# Changing an antibody Fv against a *Holdemania massiliensis* stress protein

The target was the general stress protein FMN-binding split barrel domain-containing protein of *Holdemania massiliensis*.

Target sequence: MKVLEDKKWIQGKWIKNQECSDLELRKRMDVFTDLLQRKKTMVCSYPSPTGMIISKAVYINFVENGKEIWINTDENAEFCQYLKSNKQVTGIIFDEESVCGVMLQGQAEFEQREAYIRKSWRSELNDWYPEGMFGGDFKVIHFTIQQIKVFFDSRETYIEL

Starting heavy and light chains, each numbered sequentially: VH: EVQLQQSGAELVKPGSSVKISCKTSGDDLTVGYMNWVKQSHGKSLEWIGNINPSLGYTRYNQKFKGKATLTVDKSSSTAYIQLNSLTSEDSAVYYCARNARIDLIFFFFVMGYWGQGTTLTVSS VL: DIVMTQSPASLSASVGDTVTITCRASEFISNELTWYQQKQGGSPQLLVYAADNLADAVPSRFSGSGSGTQFSLKINRLQPEDFGTYYCQHYEQNNLAFGGGTKLEIK

Modelled complex:
Amino acid sequence: MKVLEDKKWIQGKWIKNQECSDLELRKRMDVFTDLLQRKKTMVCSYPSPTGMIISKAVYINFVENGKEIWINTDENAEFCQYLKSNKQVTGIIFDEESVCGVMLQGQAEFEQREAYIRKSWRSELNDWYPEGMFGGDFKVIHFTIQQIKVFFDSRETYIEL
Amino acid sequence: EVQLQQSGAELVKPGSSVKISCKTSGDDLTVGYMNWVKQSHGKSLEWIGNINPSLGYTRYNQKFKGKATLTVDKSSSTAYIQLNSLTSEDSAVYYCARNARIDLIFFFFVMGYWGQGTTLTVSS
Amino acid sequence: DIVMTQSPASLSASVGDTVTITCRASEFISNELTWYQQKQGGSPQLLVYAADNLADAVPSRFSGSGSGTQFSLKINRLQPEDFGTYYCQHYEQNNLAFGGGTKLEIK
């Protein structure tokens, strides 16, 4: 785990810190972990074929080992087309009440393992996917987080996991 | 070395409240999570909840919502559990436990350091 | 909720024996399983995390294995200090689910 950049907002400017203390890094990781466990959705962003940035709200089906996320998309969605030839995804989780957030960067792959597909299935999805979790339209995505940027207490810390 | 020292045994009457303390040394209580675990006689361990003092977030096992209240006094490095409306079903040993220091991302729910336990007896 | 089922509930063994304790999850939990040891009169102590990783200072005669729904804790060449109760544990979003325990007694 490596701090790539750490900066604090002071009197209208971002001031780059020379070091991030162990205590501060632990606080930043607690924010990241807490948001992943508490929030049910994130906003994913990806480039369109024309270079426009597209954003999509996705449901976080579950989290494993603190940095692996499973989400789903429809076979016919533009996001699904993007993922067929691209693995890089950016996500963000933000909490307005505590004014904290985390940007997630990593690699996305289509999940093929039956157990993980079953674990991603929720009963309300029957209305959207009447042929079920193996009917072809329900696509599960395994997102591995490689880098994060944590926003908390007027401080921004960029961390490679 | 991380050490968790809990307050002594409690004998209380039904309907009352009790507050159990867990004093931490060798660790910075302002980061990470303090967990509380119940062990009834002849029964397994039950997780009650945890608290992160820096974030101010407290999580409760649904079974213990309304029964338990978790707090931390950062200045004394002491965590507390308050148990209300006590019944004989609350008689148990109560443990505090800190997350393991193995890796900050993976193990915030893996309890690496445990207090000695506090026996609570609720008798009529 | 995910239920953790341990077997056997109790086990008698002699010093020097090799024993295996099992834990079954009611749902797929991948490798997210923890083992604790509780000696009589003591607090639980961490043994194994993420199914097969030994905690610091745990003797190499302990080993964890398994994934998905079936997990095992193996203890080779039992020592007198190994007798006690062993618990498996899984984390889910707002609950840490413990198994019922396996009591390992001296024969």
């Amino acid at each position: 785990m490596k701090v790539l950049e750490d900066k604090k907002w002071i009197q209208g400017k971002w001031i780059k810190n020379q070091e991030c203390s162990d205590l501060e890094l632990r606080k930043r990781m607690d924010v990241f972990t807490d948001l992943l466990q508490r929030k049910k959705t994130m906003v994913c962003s990806y480039p369109s074929p024309t270079g426009m940035i597209i954003s999509k709200a996705v449901y976080i089906n579950f989290v494993e080992n603190g940095k692996e996320i499973w989400i789903n998309t429809d076979e016919n969605a533009e996001f699904c087309q993007y993922l067929k030839s691209n693995k890089q995804v950016t996500g963000i989780i933000f909490d307005e009440e505590s004014v904290c957030g985390v940007m997630l960067q990593g690699q996305a792959e289509f999940e093929q393992r039956e157990a993980y597909i079953r674990k991603s299935w929720r009963s309300e999805l029957n209305d959207w996917y009447p042929e079920g979790m193996f009917g072809g339209d329900f696509k599960v995505i395994h997102f591995t987080i490689q880098q994060i940027k944590v926003f908390f207490d007027s401080r921004e810390t960029y961390i490679e996991l | 070395e991380v050490q968790l020292q809990q307050s002594g045994a409690e004998l209380v009457k039904p309907g009352s409240s009790v507050k159990i303390s867990c004093k931490t040394s060798g660790d910075d209580l302002t980061v990470g999570y303090m967990n509380w675990v119940k062990q009834s006689h002849g029964k397994s361990l039950e997780w009650i909840g945890n608290i992160n003092p820096s974030l101010g977030y407290t999580r409760y096992n649904q079974k213990f919502k309304g029964k338990a209240t978790l707090t931390v006094d950062k200045s004394s490095s002491t965590a507390y559990i308050q148990l209300n409306s006590l019944t004989s079903e609350d008689s148990a040993v109560y443990y505090c436990a800190r997350n393991a220091r193995i890796d900050l991302i993976f193990f915030f729910f893996v309890m690496g350091y445990w207090g000695q336990g506090t026996t609570l007896t609720v008798s009529s | 909720d995910i239920v953790m089922t341990q077997s056997p509930a109790s086990l008698s063994a002699s010093v020097g024996d090799t024993v295996t304790i099992t834990c079954r999850a009611s749902e797929f939990i991948s490798n997210e399983l923890t083992w604790y040891q509780q000696k009589q009169g003591g607090s639980p102590q961490l043994l194994v995390y993420a199914a097969d990783n030994l905690a610091d200072a745990v003797p190499s005669r302990f080993s964890g294995s398994g994934s998905g729904t079936q997990f095992s804790l193996k203890i080779n060449r039992l020592q007198p200090e190994d007798f006690g109760t062993y618990y498996c544990q899984h984390y889910e979003q707002n609950n840490l689910a413990f198994g019922g325990g396996t009591k390992l007694e001296i024969k």

Every structure and binding outcome here came from computation, and none was measured.

## Trial 1: heavy serine 54 to leucine

Heavy Ser54 only grazed target Lys27 and Phe152. Once it was changed to leucine, the Fv became a tighter binder in the prediction. Leucine rested against both residues, and its larger nonpolar surface probably suited the aromatic ring and lysine's hydrocarbon stem. This variant became the working design.

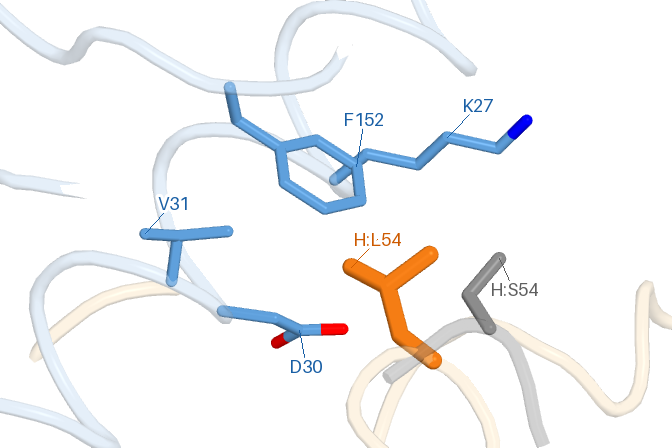
Heavy serine 54 to leucine near target Lys27, Asp30, Val31 and Phe152, with the old side chain gray, the new one orange and target residues blue. Only one of the repeated predictions is pictured each time, with dashes for its possible hydrogen bonds; some don't hold up in repeat predictions, and the text doesn't count them.

## Trial 2: heavy glycine 32 to aspartate

Heavy Gly32 hydrogen-bonded through its backbone to target Asp30. In predicted binding, aspartate here left the Fv on par with the working design. The backbone bond, which needs no particular side chain, survived, and the new negative charge near Asp30 carried no evident net cost. Glycine stayed.

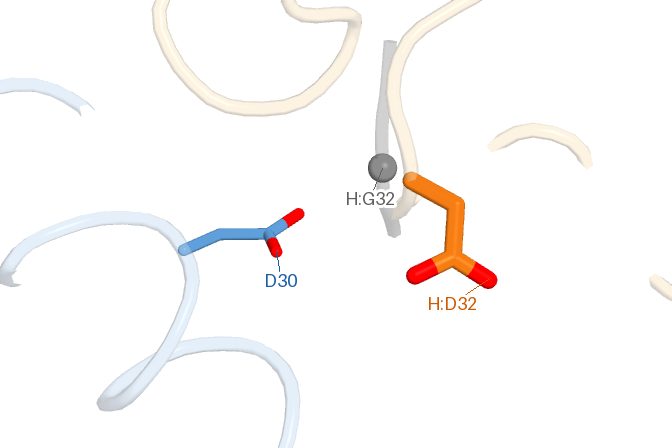
Heavy glycine 32 to aspartate beside target Asp30.

## Trial 3: heavy phenylalanine 108 to tryptophan

Heavy Phe108 lay against target Thr33 and Gln37. When tryptophan replaced it, predicted binding stayed flat. The larger ring kept Thr33 but lost Gln37, so the extra bulk apparently found nothing useful to fill. Phenylalanine was retained.

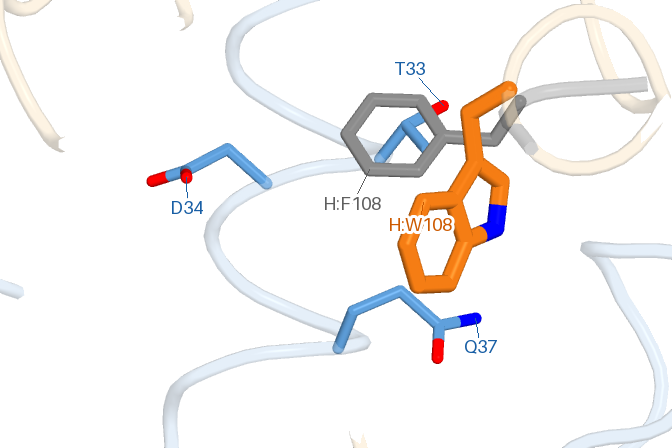
Heavy phenylalanine 108 to tryptophan near target Thr33, Asp34 and Gln37.

## Trial 4: heavy tyrosine 33 to phenylalanine, light glutamine 93 to asparagine

Heavy Tyr33 hydrogen-bonded to target Asp34, while light Gln93 brushed target Gln37. Introduced together, the changes were a predicted improvement for binding.

Heavy Phe33, lacking the hydroxyl, packed against Asp34, and light Asn93 made no lasting contact. Elsewhere, heavy Val31 gained packing with target Leu23 and Lys27, and heavy Phe106 with target Lys67. The interface may have settled differently, but the trial could not apportion credit. Both changes were carried forward.

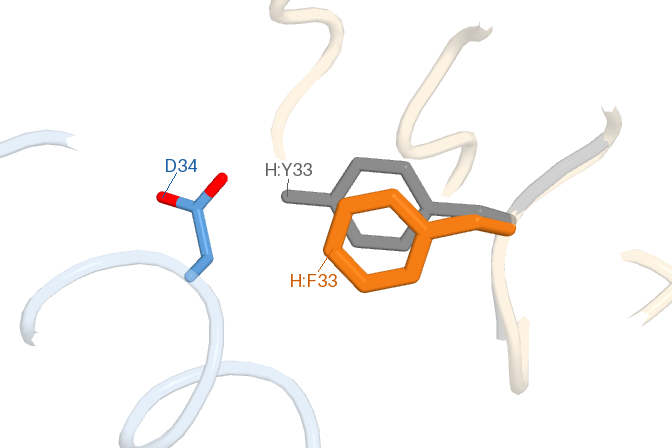
Heavy tyrosine 33 to phenylalanine beside target Asp34.

## Trial 5: light tyrosine 91 to arginine

Light Tyr91 made only glancing contact with target Gln37. Against the working design, the arginine variant lost on predicted affinity. Arginine hydrogen-bonded to Gln37, but heavy-chain packing against target Leu23, Lys27 and Glu97 disappeared. Replacing a ring with a flexible, charged side chain may have disturbed more than the bond repaid. Tyrosine stayed.

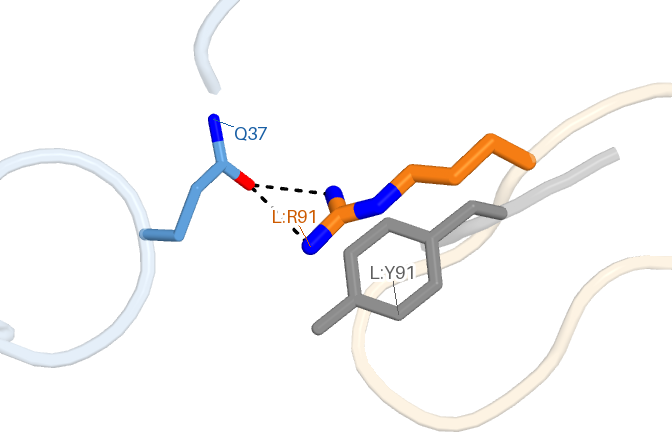
Light tyrosine 91 to arginine beside target Gln37.

## Trial 6: heavy leucine 54 to valine, heavy phenylalanine 108 to leucine

Heavy Leu54 packed against target Lys27 and Phe152, and heavy Phe108 against target Thr33. Versus the working design, the double variant was predicted to be an equally good binder. Valine kept both partners and added target Asp30, while leucine still met Thr33. Both sites seemed to accept smaller nonpolar residues, although heavy Tyr57 lost its bonds to target Asp95 and Glu97. Neither change was kept.

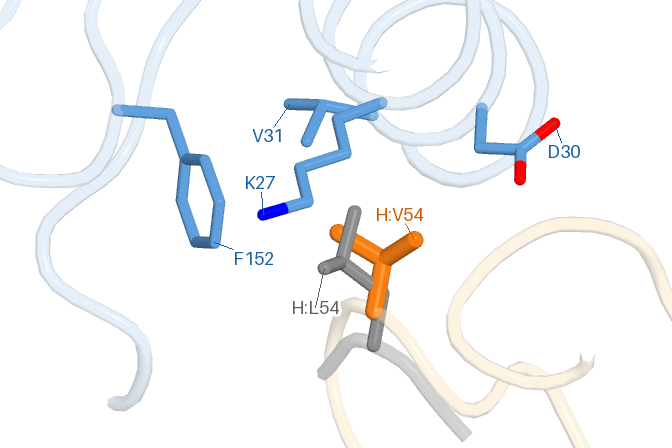
Heavy leucine 54 to valine near target Lys27, Asp30, Val31 and Phe152.

## Trial 7: heavy tyrosine 57 to arginine, light tyrosine 91 to phenylalanine

Heavy Tyr57 lay against target Arg38 and Glu97 and hydrogen-bonded to Asp95 and Glu97. Light Tyr91 skimmed target Gln37. With both changes, the modelled Fv bound neither more tightly nor more weakly.

Heavy Arg57 formed salt bridges with both acids and a hydrogen bond to target Ser98, but repulsion from Arg38 may have offset them. Light Phe91 skimmed Gln37 as before. The working design stood.

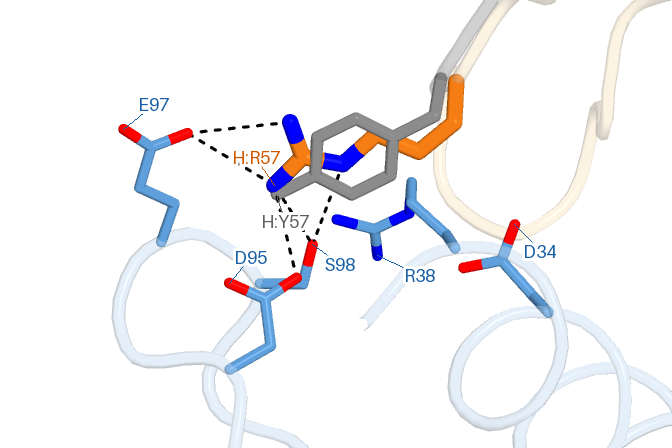
Heavy tyrosine 57 to arginine near target Arg38, Asp95, Glu97 and Ser98.

## Trial 8: heavy leucine 55 to glutamine, heavy arginine 98 to lysine

Heavy Leu55 nestled against target Val31, Asp34, Cys100 and Phe152, and heavy Arg98 sat near the like-charged target Arg26. The pair of changes left expected binding level with the working design. Glutamine held only Phe152, while lysine had no persistent target contact. Relief of repulsion may have balanced lost packing, or both effects may have been small. Neither change was adopted.

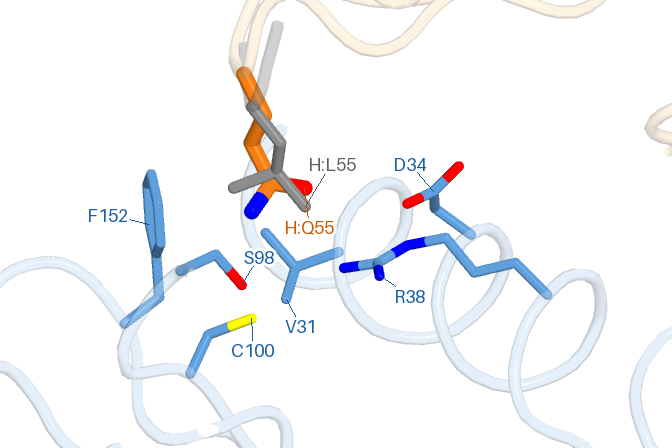
Heavy leucine 55 to glutamine near target Val31, Asp34, Cys100 and Phe152.

## Trial 9: heavy aspartate 27 to glycine

Heavy Asp27 formed a salt bridge with target Arg26. When glycine took its place, predicted binding went down. The bridge vanished, as did heavy Val31's packing against target Leu23 and Lys27. The charge pair probably anchored this loop, and glycine's flexibility may have loosened it further. Aspartate stayed.

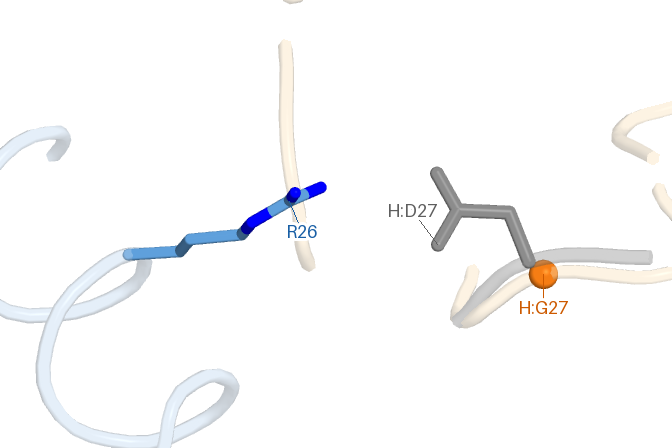
Heavy aspartate 27 to glycine beside target Arg26.

## Trial 10: heavy leucine 55 to asparagine

Heavy Leu55 still met target Val31, Asp34, Cys100 and Phe152. Introduced alone, asparagine was a predicted setback for binding. It merely brushed target Asp34 and Arg38. Unlike the longer glutamine, it failed to reach Phe152, suggesting that this largely nonpolar patch needed enough side-chain length to cover it. Leucine was retained.

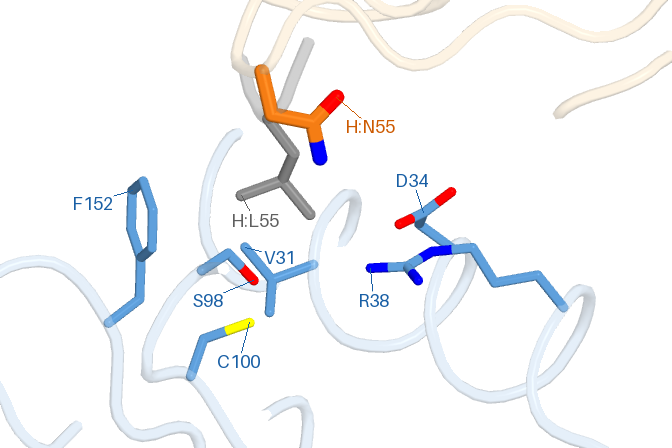
Heavy leucine 55 to asparagine near target Val31, Asp34, Arg38, Cys100 and Phe152.

## Trial 11: light glutamate 32 to arginine

Light Glu32 packed against target Glu64 and hydrogen-bonded to the backbone of target Asn65. The arginine variant lost to the working design on computed affinity.

Arginine still lay against Glu64 but formed no salt bridge, bonding instead to the backbone of target Val63. Light Ser30 also lost its hydrogen bond to target Tyr116. The original bonding geometry apparently mattered more than offering an opposite charge, and glutamate stayed.

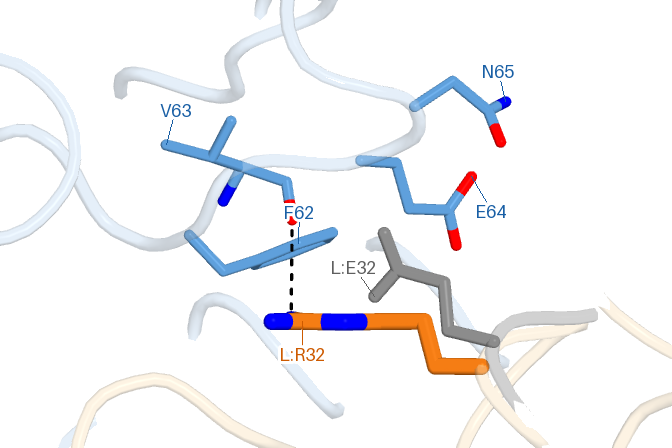
Light glutamate 32 to arginine near target Val63, Glu64 and Asn65.

## Trial 12: heavy asparagine 52 to aspartate, heavy phenylalanine 106 to tyrosine

Heavy Asn52 hydrogen-bonded to target Asp34, and heavy Phe106 rested on target Asn65 and Lys67. The double variant was expected to be about as good a binder as the working design. Aspartate exchanged its hydrogen bond for a like-charge encounter with Asp34, while tyrosine gained a bond to Asn65 and lost Lys67. These effects may have cancelled, and neither change was kept.

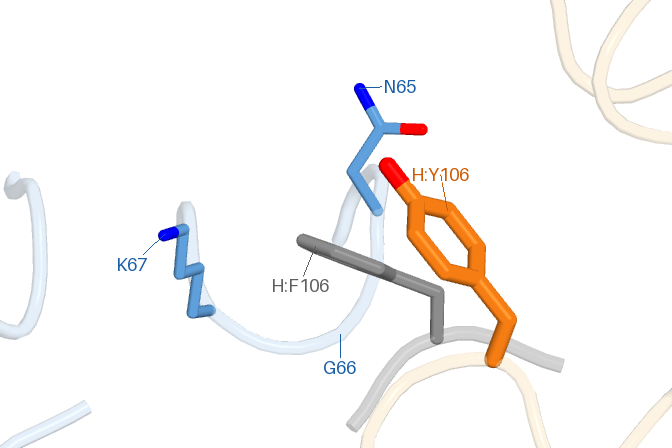
Heavy phenylalanine 106 to tyrosine near target Asn65, Gly66 and Lys67.

## Trial 13: heavy tyrosine 57 to valine, heavy arginine 101 to tyrosine

Heavy Tyr57 contacted target Arg38, Asp95 and Glu97, while heavy Arg101 sat close to the positive target Arg26. Once both changes were introduced, the Fv became a tighter predicted binder.

Valine kept only the packing against Arg38. Heavy Tyr101 lay against Arg26 and hydrogen-bonded to target Asp30. Trading repulsion for packing and a bond was a plausible explanation, though neither change was tested alone. Both entered the working design.

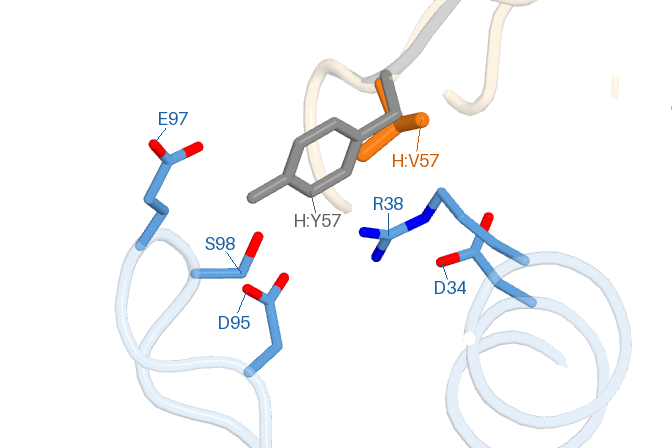
Heavy tyrosine 57 to valine near target Arg38, Asp95, Glu97 and Ser98.

## Trial 14: light asparagine 93 to glutamine

Light Asn93 now grazed target Lys40. In predicted binding, restoring glutamine made the Fv inferior to the working design. Glutamine made no stable contact itself, but light Phe28 lost its backbone bond to target Lys119, and light Ser30 its packing against target Glu64. The shorter asparagine may have helped indirectly by positioning the light-chain loops, and it was retained.

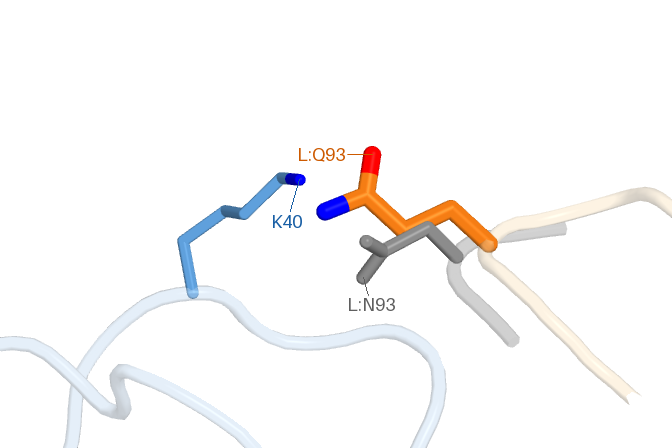
Light asparagine 93 to glutamine near target Lys40.

## Trial 15: heavy glycine 32 to aspartate, light asparagine 93 to glutamine

Heavy Gly32 bonded through its backbone to target Asp30, and light Asn93 brushed target Lys40. When both were changed, predicted binding fell.

Aspartate kept the backbone bond and added a salt bridge to target Arg26, while glutamine still brushed Lys40. Heavy Leu104, however, lost its packing against target Leu25 and Met29. Given the earlier single changes, glutamine was the likelier cause. Both changes were set aside.

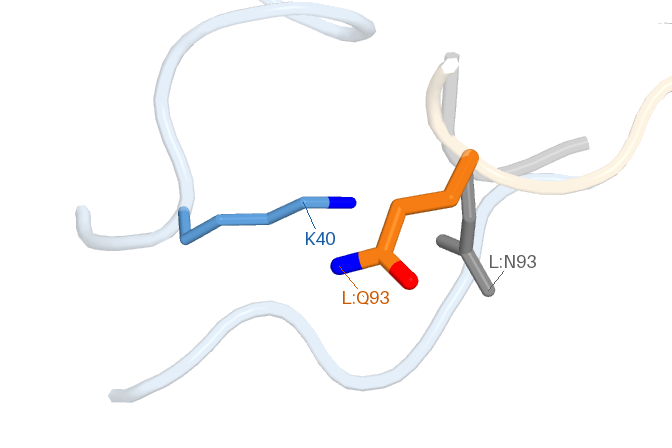
Light asparagine 93 to glutamine, from the double variant, near target Lys40.

## The final design

The best design came from trial 13 and was predicted to bind far better than the start, with a confidently modelled interface. It carried heavy Phe33, Leu54, Val57 and Tyr101, and light Asn93.

Final sequences: VH: EVQLQQSGAELVKPGSSVKISCKTSGDDLTVGFMNWVKQSHGKSLEWIGNINPLLGVTRYNQKFKGKATLTVDKSSSTAYIQLNSLTSEDSAVYYCARNAYIDLIFFFFVMGYWGQGTTLTVSS VL: DIVMTQSPASLSASVGDTVTITCRASEFISNELTWYQQKQGGSPQLLVYAADNLADAVPSRFSGSGSGTQFSLKINRLQPEDFGTYYCQHYENNNLAFGGGTKLEIK

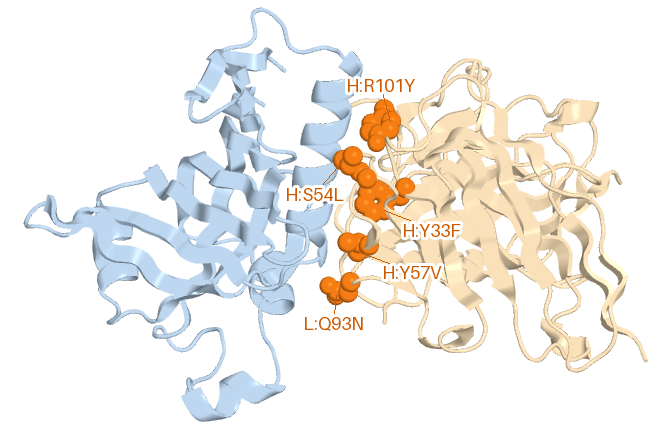
The final complex, with the target pale blue, the binder pale orange and side chains that differ from the start as orange spheres.

## What the predictions favored

Much of the interface lay along the target's helical stretch from Leu23 to Arg38. At target Arg26 and Asp30, the predictions favored an acid at heavy 27 and, within a paired change, tyrosine over arginine at heavy 101. Near target Phe152, they favored nonpolar side chains at heavy 54 and 55, with leucine suiting both. Heavy Phe33 and Val57, each adopted as part of a pair, packed against target Asp34 and Arg38.

Heavy Leu104, Ile105, Phe106, Phe108 and Phe109 supplied a broad hydrophobic surface, though extra bulk at 108 added nothing. On the light chain, the predictions favored Glu32 for its bond to the target Asn65 backbone, a ring at 91 and asparagine at 93.

The changes to avoid were glycine at heavy 27, asparagine at heavy 55, arginine at light 32 or 91, and glutamine at light 93. New salt bridges and hydrogen bonds did not by themselves raise predicted affinity, so each was best judged alongside the contacts lost around it.